Antibody variants against a cupin domain-containing protein

The target is a cupin domain-containing protein from Salinimicrobium: MLVKEIISELPTATKILVRKFEQEAGSHVLAIGLNKDVILKEHKSDIPARILVIKGAVTYIAGEKRTRLELFDEHIIPVGEYHAVQPHEDSIFLVIKK

The starting antibody Fv, with its heavy and light chains each numbered sequentially, is the first baseline: VH: QVQLQESGPGLVKPSETLSLTCTVSGFSMLDYDLHWVRQAPGKGLEWLGVIRNLDKTYYNTPFTSRLTISVDTSKNQFSLKLSSVTAADTAVYYCARQNFGPIQHWGQGTLVTVSS VL: EIVLTQSPDFQSVTPKEKVTITCRASQSVGHELHWYQQKPDQSPKLLIKHYDALESGIPSRFSGSGSGTDFTLTINSLEAEDAATYYCQQDEDSLLTFGQGTKLEIK

Predicted structure:
Amino acid sequence: MLVKEIISELPTATKILVRKFEQEAGSHVLAIGLNKDVILKEHKSDIPARILVIKGAVTYIAGEKRTRLELFDEHIIPVGEYHAVQPHEDSIFLVIKK
Amino acid sequence: QVQLQESGPGLVKPSETLSLTCTVSGFSMLDYDLHWVRQAPGKGLEWLGVIRNLDKTYYNTPFTSRLTISVDTSKNQFSLKLSSVTAADTAVYYCARQNFGPIQHWGQGTLVTVSS
Amino acid sequence: EIVLTQSPDFQSVTPKEKVTITCRASQSVGHELHWYQQKPDQSPKLLIKHYDALESGIPSRFSGSGSGTDFTLTINSLEAEDAATYYCQQDEDSLLTFGQGTKLEIK
Repeated sequence: MLVKEIISELPTATKILVRKFEQEAGSHVLAIGLNKDVILKEHKSDIPARILVIKGAVTYIAGEKRTRLELFDEHIIPVGEYHAVQPHEDSIFLVIKK
Repeated sequence: QVQLQESGPGLVKPSETLSLTCTVSGFSMLDYDLHWVRQAPGKGLEWLGVIRNLDKTYYNTPFTSRLTISVDTSKNQFSLKLSSVTAADTAVYYCARQNFGPIQHWGQGTLVTVSS
Repeated sequence: EIVLTQSPDFQSVTPKEKVTITCRASQSVGHELHWYQQKPDQSPKLLIKHYDALESGIPSRFSGSGSGTDFTLTINSLEAEDAATYYCQQDEDSLLTFGQGTKLEIK
């Protein structure tokens, strides 16, 4: 119950919450929870990825570009693009990697 | 265009309060972390403090009793006040903006001399 | 407080030579070590972020390496315009710190 674990911890979390779905091979899926006061600081992905919001709302930030993602919105994370994620409320999103 | 520009008096007397203003344009201050950094003549860079999302201030430990950073959103300005100054506070003062990575945008700097 | 110690403090260098500057942190900063260039009477300019990522518009002769506590800035085939003071900076914790600086002069 990986997402349910994040939901229960989310209201009091002071750091990012990460759960990895177990995979045999191929693509990887992470569930990331951000309390409204917690920012996923600038970082990059070394493989292609997609962000999918499943709770709340966040802004995807790459340099000067800001893209607001509402519930169930998706965004492609290009390889090597430095980005941060700022929540607007307690939020959970999936990072789907190939 | 992202711009930051420092302004204020270039000369301050010892024991008085140093007061500087950074005027910004090309971005919303709500969305960014706003810093003050200084550099004494011939010396290195010294971080003073930050105001984050107009909400929280963090000050470098030696300055916690003397430093105030504040914002005036109606004027697109954030400000520095440093109380009880001495000659050791003579420096070039920079304002700067951070966008969740390292600081990338700096003002041009303004020299403040503390002298009788 | 995380103290950053650069080496050397000063170096006189010949054009086209390779130059290395080191930065040692008093405790691990992971990958959150950045490098700035400052020319006389100018604001600092970001060169390298996250220890090894070259900032847009910076020449490829600049590179960064290291991790944890030990970091290196390298300038391959130095040019006269690279005469400047170089600072490392960490933001791993909430209190930012700069190294003391390394001044490069051209012979």

All structures and effects described here come from computation, not from experiment.

Problem: Heavy Asn99, in CDR-H3, hydrogen-bonds to target Arg66 and the backbone of target Gly63. What does p.Asn99His do here?

Solution: It is predicted to diminish binding, and the baseline stays. The variant cannot be placed reliably on the target, so its contacts are unknown. A ring may not reproduce the bonding geometry of the small amide.

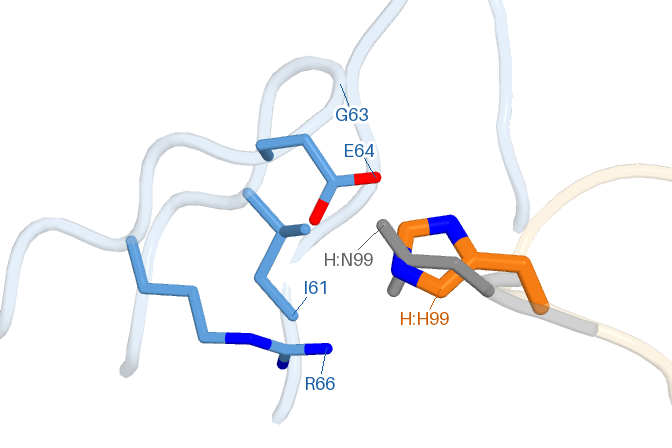
Heavy p.Asn99His near target Gly63 and Arg66, with the old side chain gray, the new one orange and target residues blue. Throughout, dashed lines are the polar contacts of just the one model drawn; the description keeps to bonds found in a majority of the models.

Problem: Light Glu32, in CDR-L1, has no lasting contact with the target. How does light p.Glu32Tyr fare?

Solution: It far outperforms the start in silico and becomes the baseline. The tyrosine rests against target Lys41, probably because an aromatic face suits the long hydrocarbon stem of lysine.

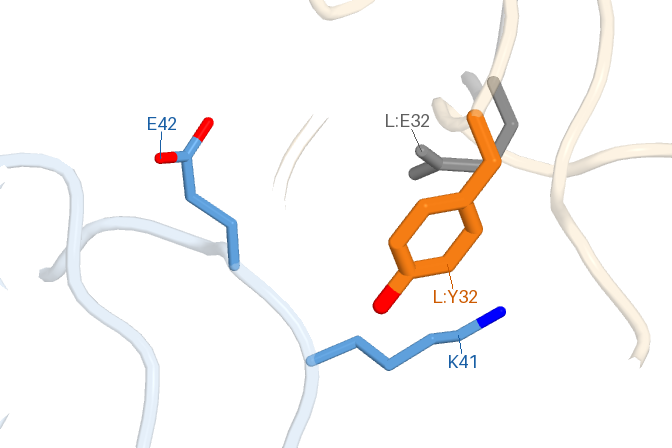
Light p.Glu32Tyr with target Lys41 and Glu42.

Problem: In CDR-H3, heavy Phe100 lies against target Ile39, Ile61 and Gln86 and shares a backbone hydrogen bond with target Glu42, which heavy Pro102 grazes. The backbone of light Glu92, in CDR-L3, bonds to target Lys41. What follows from heavy p.Phe100Val and p.Pro102Arg with light p.Glu92Asp?

Solution: The variant underperforms in silico and is dropped. Heavy Arg102 forms a salt bridge with target Glu42, but light Lys49 loses its own. The valine gives up target Ile39, Gln86 and the backbone bond, and light Asp92 only brushes target Lys41. These losses seem to outweigh the gains.

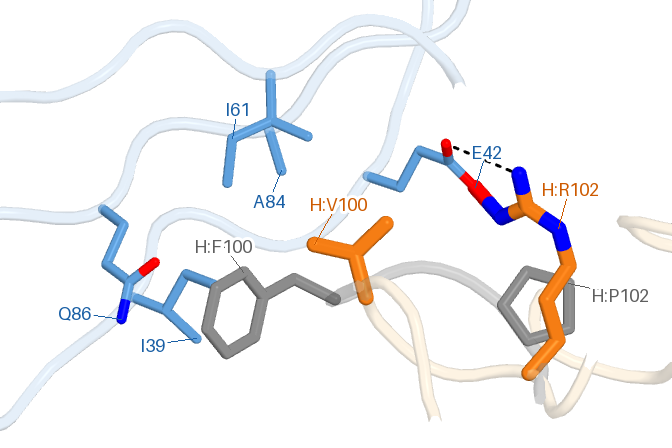
Heavy p.Phe100Val and p.Pro102Arg with target Ile39, Glu42 and Ile61.

Problem: Light Asp93, in CDR-L3, just reaches target Lys41. Does p.Asp93Gln make a difference?

Solution: Predicted binding is essentially unchanged, so the baseline stays. The glutamine's contact is equally marginal, which may explain why the lost charge matters little.

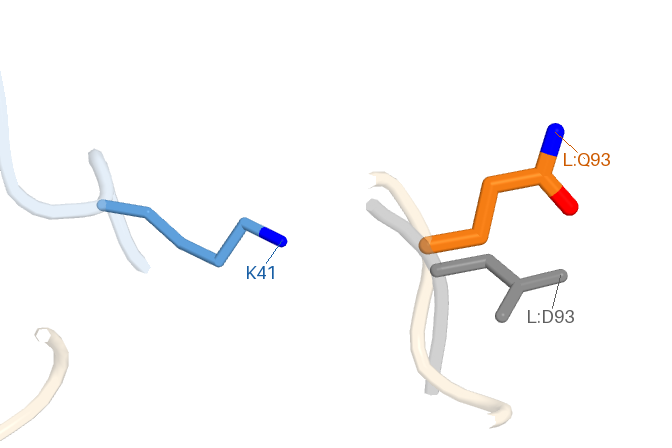
Light p.Asp93Gln beside target Lys41.

Problem: Heavy Tyr32, in CDR-H1, leans on target Arg66, heavy Asn99 bonds to target Gly63, and the backbone of light Asp91 bonds to target Lys41. What comes of heavy p.Tyr32Leu and p.Asn99Ser with light p.Asp91Leu?

Solution: Together they are predicted to diminish binding greatly, and none is kept. No dependable model of the complex emerges. Losing an aromatic partner for arginine and shortening a hydrogen-bonding side chain could both hurt, but the replacements cannot be judged separately.

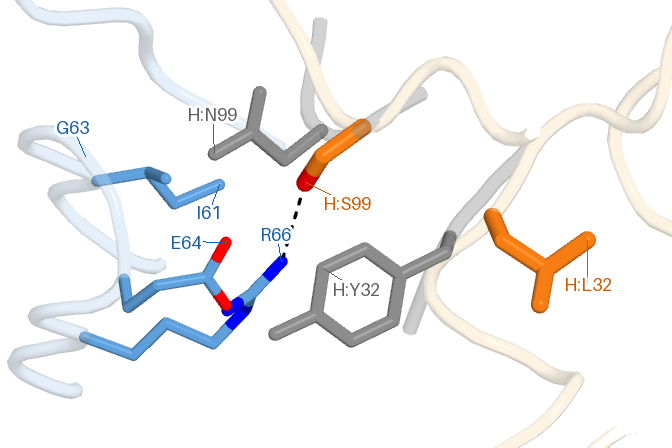
Heavy p.Tyr32Leu and p.Asn99Ser with target Gly63, Glu64 and Arg66.

Problem: In CDR-H2, heavy Asn53 skims target Gln86, while heavy Leu54 has no stable partner on the target. What is the effect of p.Asn53Gly with p.Leu54Asn?

Solution: The pair is predicted to boost binding and enters the baseline. Neither new residue holds a target contact, but heavy Arg52 now settles against target Ile39, while heavy Asp31 loses a salt bridge to target Arg66. The benefit may be indirect, through a change in loop shape.

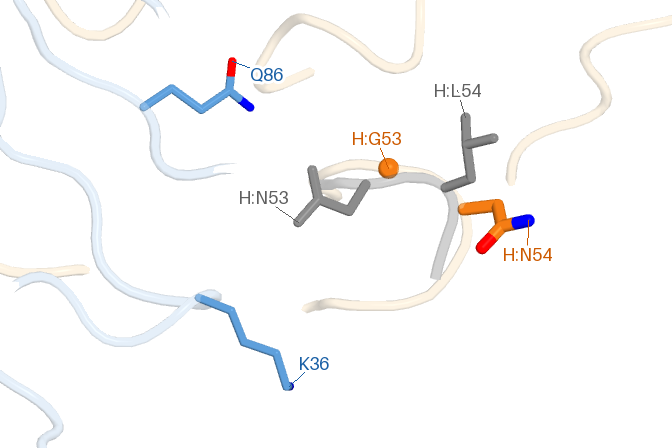
Heavy p.Asn53Gly and p.Leu54Asn with target Lys36 and Gln86.

Problem: Heavy Gly101, in CDR-H3, makes only glancing contact with target Glu42. What happens with p.Gly101Leu?

Solution: This variant underperforms severely in silico, and glycine stays. Its position on the target is uncertain. There may be no room for leucine, or the loop may need a backbone shape that favors glycine.

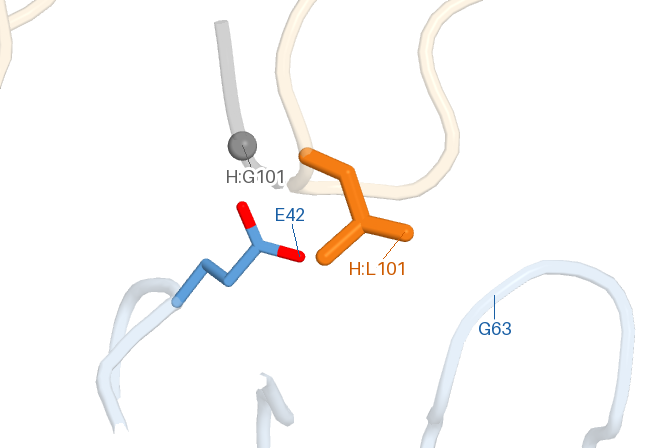
Heavy p.Gly101Leu with target Glu42 and Gly63.

Problem: Heavy Leu30 in CDR-H1, heavy Gln98 in CDR-H3 and light Ser94 in CDR-L3 all lack persistent target contacts. How do heavy p.Leu30Ser and p.Gln98Asp perform with light p.Ser94Asp?

Solution: They outperform the baseline in silico, and all are carried forward. Light Asp94 forms a salt bridge with target Lys41, the backbone of heavy Ser30 bonds to target Gln86, and heavy Asp98 remains unengaged. Heavy Arg52 and Lys56 also reach target Asp37, though the arginine comes near the like-charged target Lys41 and heavy Arg97 loses its bridge to target Glu64. The new charge pair plausibly helps, but its share is not isolated.

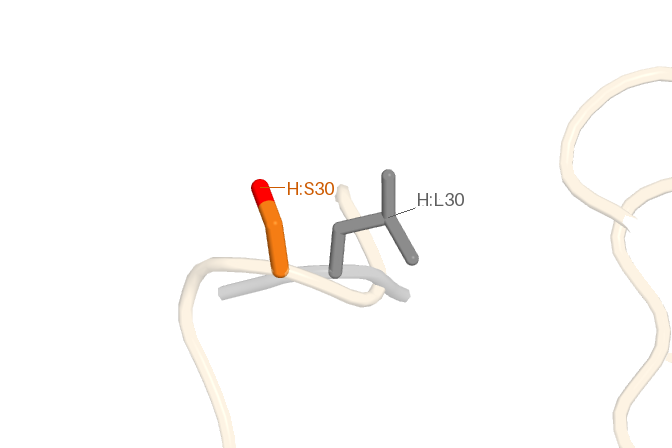
Heavy p.Leu30Ser, with no target residue close enough to be drawn.

Problem: Heavy Asp31, in CDR-H1, lies against target Arg66 and bonds to it through its own backbone. What does the charge reversal p.Asp31Arg do?

Solution: The variant is about level in silico and is not adopted. Arginine keeps both interactions despite the neighboring positive charge, presumably because neither requires an acid. Elsewhere, a new salt bridge from light Glu92 to target Lys15 may offset the lost bond from heavy Ser30 to target Gln86.

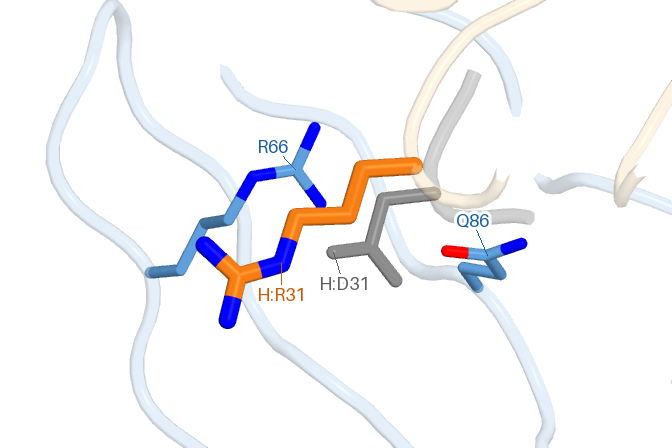
Heavy p.Asp31Arg with target Arg66 and Gln86.

Problem: The ring of heavy Phe100 covers target Ile39, Ile61 and Gln86. How does p.Phe100Asn compare?

Solution: It is predicted to diminish binding sharply and is set aside. Asparagine still meets the isoleucines and keeps the backbone bond to target Glu42, but contact with target Gln86 goes, as does the hold of CDR-H2 on target Asp37. A small polar amide is probably a poor cover for this largely hydrophobic patch.

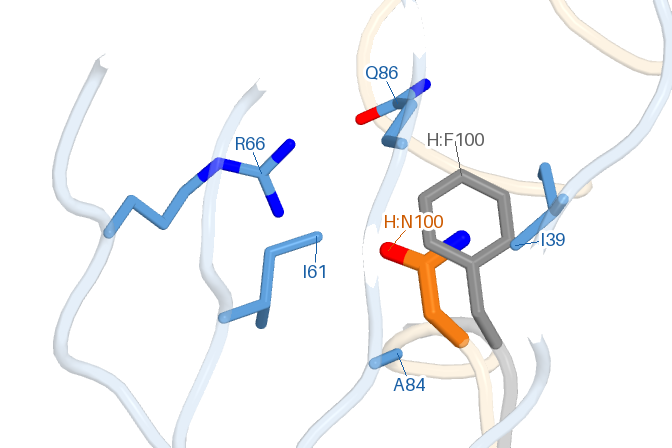
Heavy p.Phe100Asn with target Ile39, Ile61 and Gln86.

Problem: Heavy Asp33, in CDR-H1, has no regular target contact. Heavy Arg52 bonds to the backbone of target Asp37 and, like heavy Phe100, touches target Ile39. What results from heavy p.Asp33Phe, p.Arg52Gln and p.Phe100Ile?

Solution: In silico the set underperforms by a wide margin, leaving the baseline in place. The new phenylalanine and isoleucine both meet target Ile39, but the glutamine hardly does and makes no bond to target Asp37. A ring at heavy position 33 apparently cannot make up for the other changes.

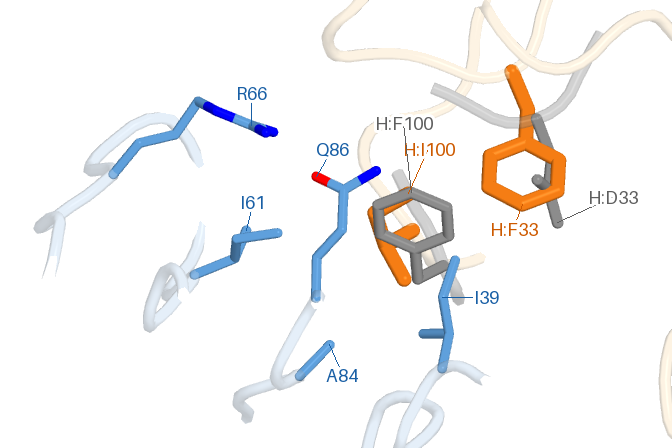
Heavy p.Phe100Ile and p.Asp33Phe with target Ile39, Ile61 and Ala84.

Problem: Heavy Arg52 spans target Asp37 and Ile39, and heavy Phe100 occupies the adjoining patch. What about p.Arg52Asp with p.Phe100Thr?

Solution: These replacements are predicted to diminish binding strongly, and neither is retained. The aspartate falls out of contact, possibly repelled by target Asp37. Threonine touches target Ile39 and Ile61 but not Gln86, and probably buries less surface than the ring.

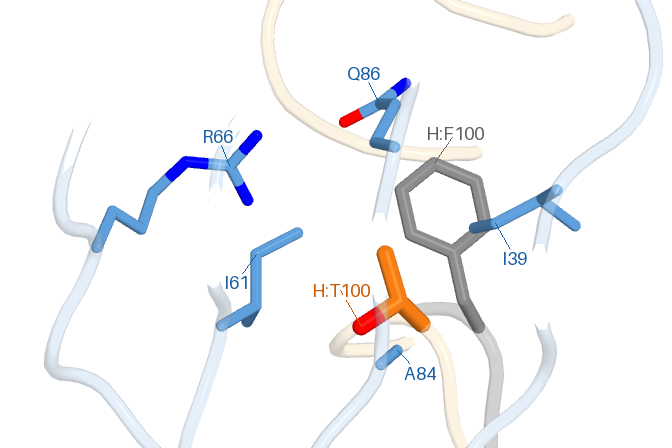
Heavy p.Phe100Thr with target Ile39, Ile61 and Gln86.

Problem: Light Asp52, in CDR-L2, grazes target Tyr82, the backbone of light Asp91 bonds to target Lys41, and heavy Phe100 sits on the isoleucine patch. How does heavy p.Phe100Ile fare with light p.Asp52Thr and p.Asp91Glu?

Solution: The variant greatly underperforms in silico and is discarded. The glutamate preserves the backbone bond, the threonine has no firm contact, and the isoleucine trades target Gln86 for Ala84. CDR-H2 also releases target Asp37. Loss of the ring is a plausible cause, though this combination cannot establish it.

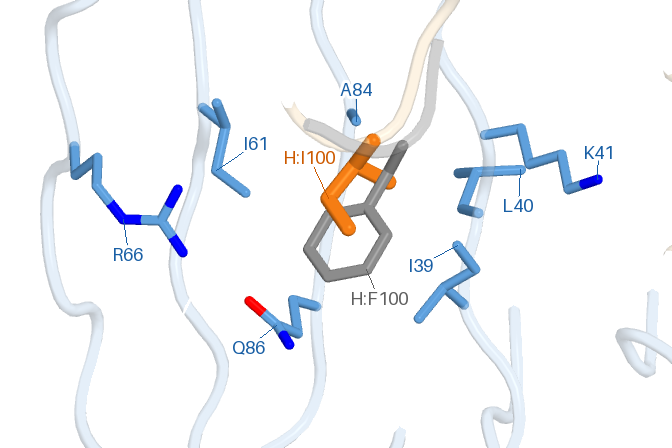
Heavy p.Phe100Ile with target Ile39, Lys41, Ile61 and Ala84.

Problem: Heavy Arg52 holds target Asp37, heavy Phe100 covers target Ile39, Ile61 and Gln86, and heavy Gly101 skims target Glu42. What do p.Arg52Gln, p.Phe100Asn and p.Gly101Ser do together?

Solution: The baseline stands, as they are predicted to diminish binding steeply. The glutamine disengages, the asparagine retains only target Ile39 from that patch, and the serine stays marginal. Thinner hydrophobic packing likely contributes, as with the asparagine alone.

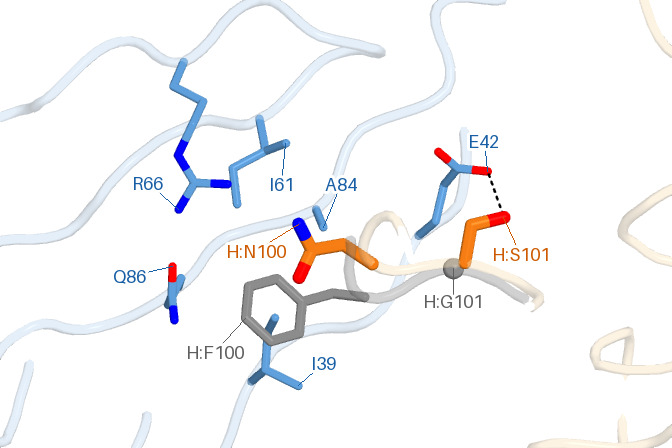
Heavy p.Phe100Asn and p.Gly101Ser with target Ile39, Glu42 and Ile61.

Problem: Heavy Phe100 touches polar Gln86 on the target as well as the isoleucines. What does p.Phe100Tyr change?

Solution: Predicted binding holds about steady, and phenylalanine remains. Tyrosine preserves the packing and backbone bond and adds a hydrogen bond to target Gln86. The shared ring seems to do the work, while the extra bond may only repay the cost of removing water from the hydroxyl.

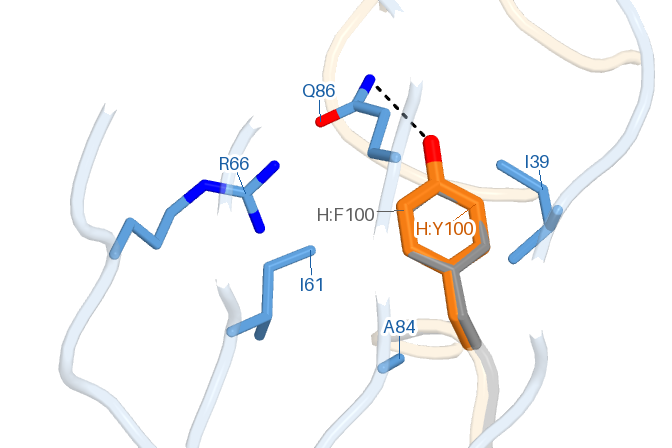
Heavy p.Phe100Tyr with target Ile39, Ile61 and Gln86.

Problem: Heavy Ser30 and Phe100 both contact target Gln86, and light His31, in CDR-L1, rests on target His43. Where do heavy p.Ser30Gln and p.Phe100Leu with light p.His31Gln lead?

Solution: This combination underperforms in silico and is not kept. Heavy Gln30 maintains the backbone bond to target Gln86, and the leucine keeps the ring's partners and adds target Ala84. However, light Gln31 leaves target His43 and light Tyr32 leaves target Lys41, so the cost could lie in either chain.

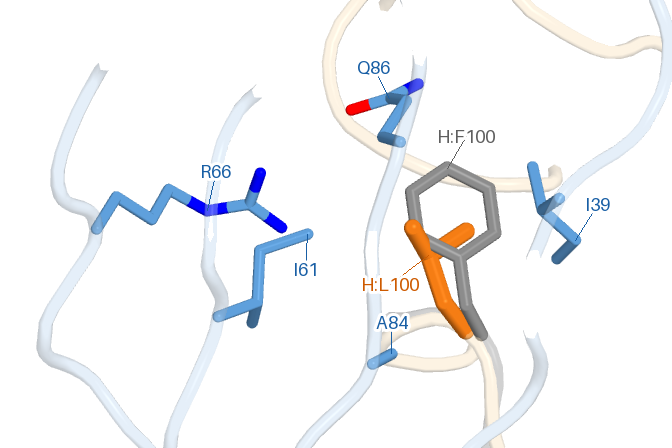
Heavy p.Phe100Leu with target Ile39, Ile61, Ala84 and Gln86.

Problem: With heavy Phe100 on target Ile39, Ile61 and Gln86, what does p.Phe100Ile do by itself?

Solution: It is predicted to diminish binding greatly and is rejected. Isoleucine keeps those partners and the backbone bond and adds target Ala84, while heavy Ser30 loses its bond to target Gln86. The contacts hardly explain so large a drop. Perhaps a side chain branched near the backbone fits less snugly than a flat ring.

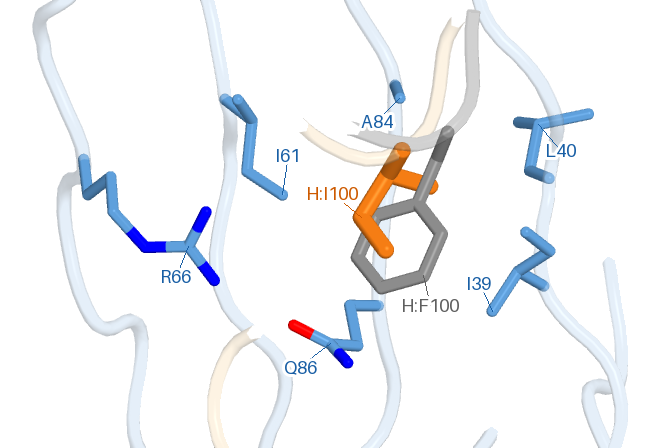
Heavy p.Phe100Ile with target Ile39, Ile61, Ala84 and Gln86.

Problem: Heavy Arg52 engages target Asp37 and Ile39, while heavy Phe100 bonds to the backbone of target Glu42, a residue heavy Gly101 brushes. How do p.Arg52Tyr, p.Phe100Val and p.Gly101Ser perform?

Solution: They underperform heavily in silico, and the baseline is unchanged. The tyrosine finds no stable partner and the serine adds no firm contact. Valine meets target Ile39, Ile61 and Ala84 but loses the backbone bond. Both loops probably grip less well.

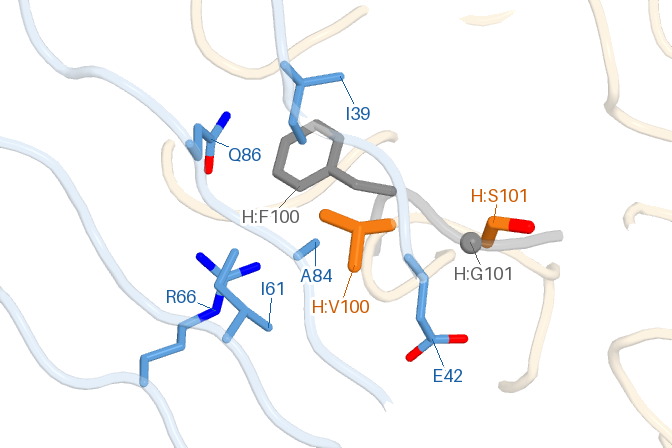
Heavy p.Phe100Val and p.Gly101Ser with target Ile39, Glu42, Ile61 and Ala84.

The best design overall combines heavy p.Leu30Ser, p.Asn53Gly, p.Leu54Asn and p.Gln98Asp with light p.Glu32Tyr and p.Ser94Asp. It far outperforms the start in silico, and its interface is modelled with confidence.

Its sequence is: VH: QVQLQESGPGLVKPSETLSLTCTVSGFSMSDYDLHWVRQAPGKGLEWLGVIRGNDKTYYNTPFTSRLTISVDTSKNQFSLKLSSVTAADTAVYYCARDNFGPIQHWGQGTLVTVSS VL: EIVLTQSPDFQSVTPKEKVTITCRASQSVGHYLHWYQQKPDQSPKLLIKHYDALESGIPSRFSGSGSGTDFTLTINSLEAEDAATYYCQQDEDDLLTFGQGTKLEIK

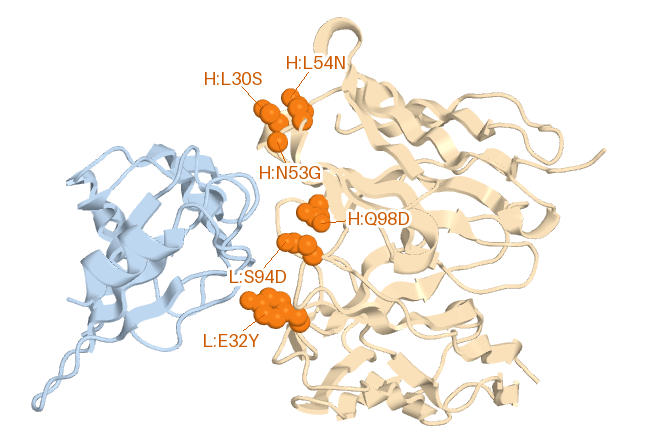
The whole final complex, with the target pale blue, the antibody pale orange and side chains that differ from the start as orange spheres.

Against this target, the predictions favor an aromatic ring at heavy position 100, either phenylalanine or tyrosine, over target Ile39, Ile61 and Gln86, with its backbone bonded to target Glu42. Beside it they favor heavy Asn99, which bonds to target Gly63, and heavy Gly101. Target Lys41 is best met by light Tyr32, the only gain traced to a single replacement, along with backbone bonds and acidic light Asp94 from CDR-L3.

Around this core, the favored design sets heavy Arg52 on target Asp37 and Ile39, heavy Asp31 and Tyr32 on target Arg66, and light Lys49 and His50 on target Glu42 and Tyr82. Heavy position 31 and light position 93 tolerate the charge changes tried. The predictions argue against small polar or aliphatic side chains at heavy 100, histidine at heavy 99 and bulk at heavy 101. Replacing heavy Arg52 also looks risky, although every such variant loses heavy Phe100 as well.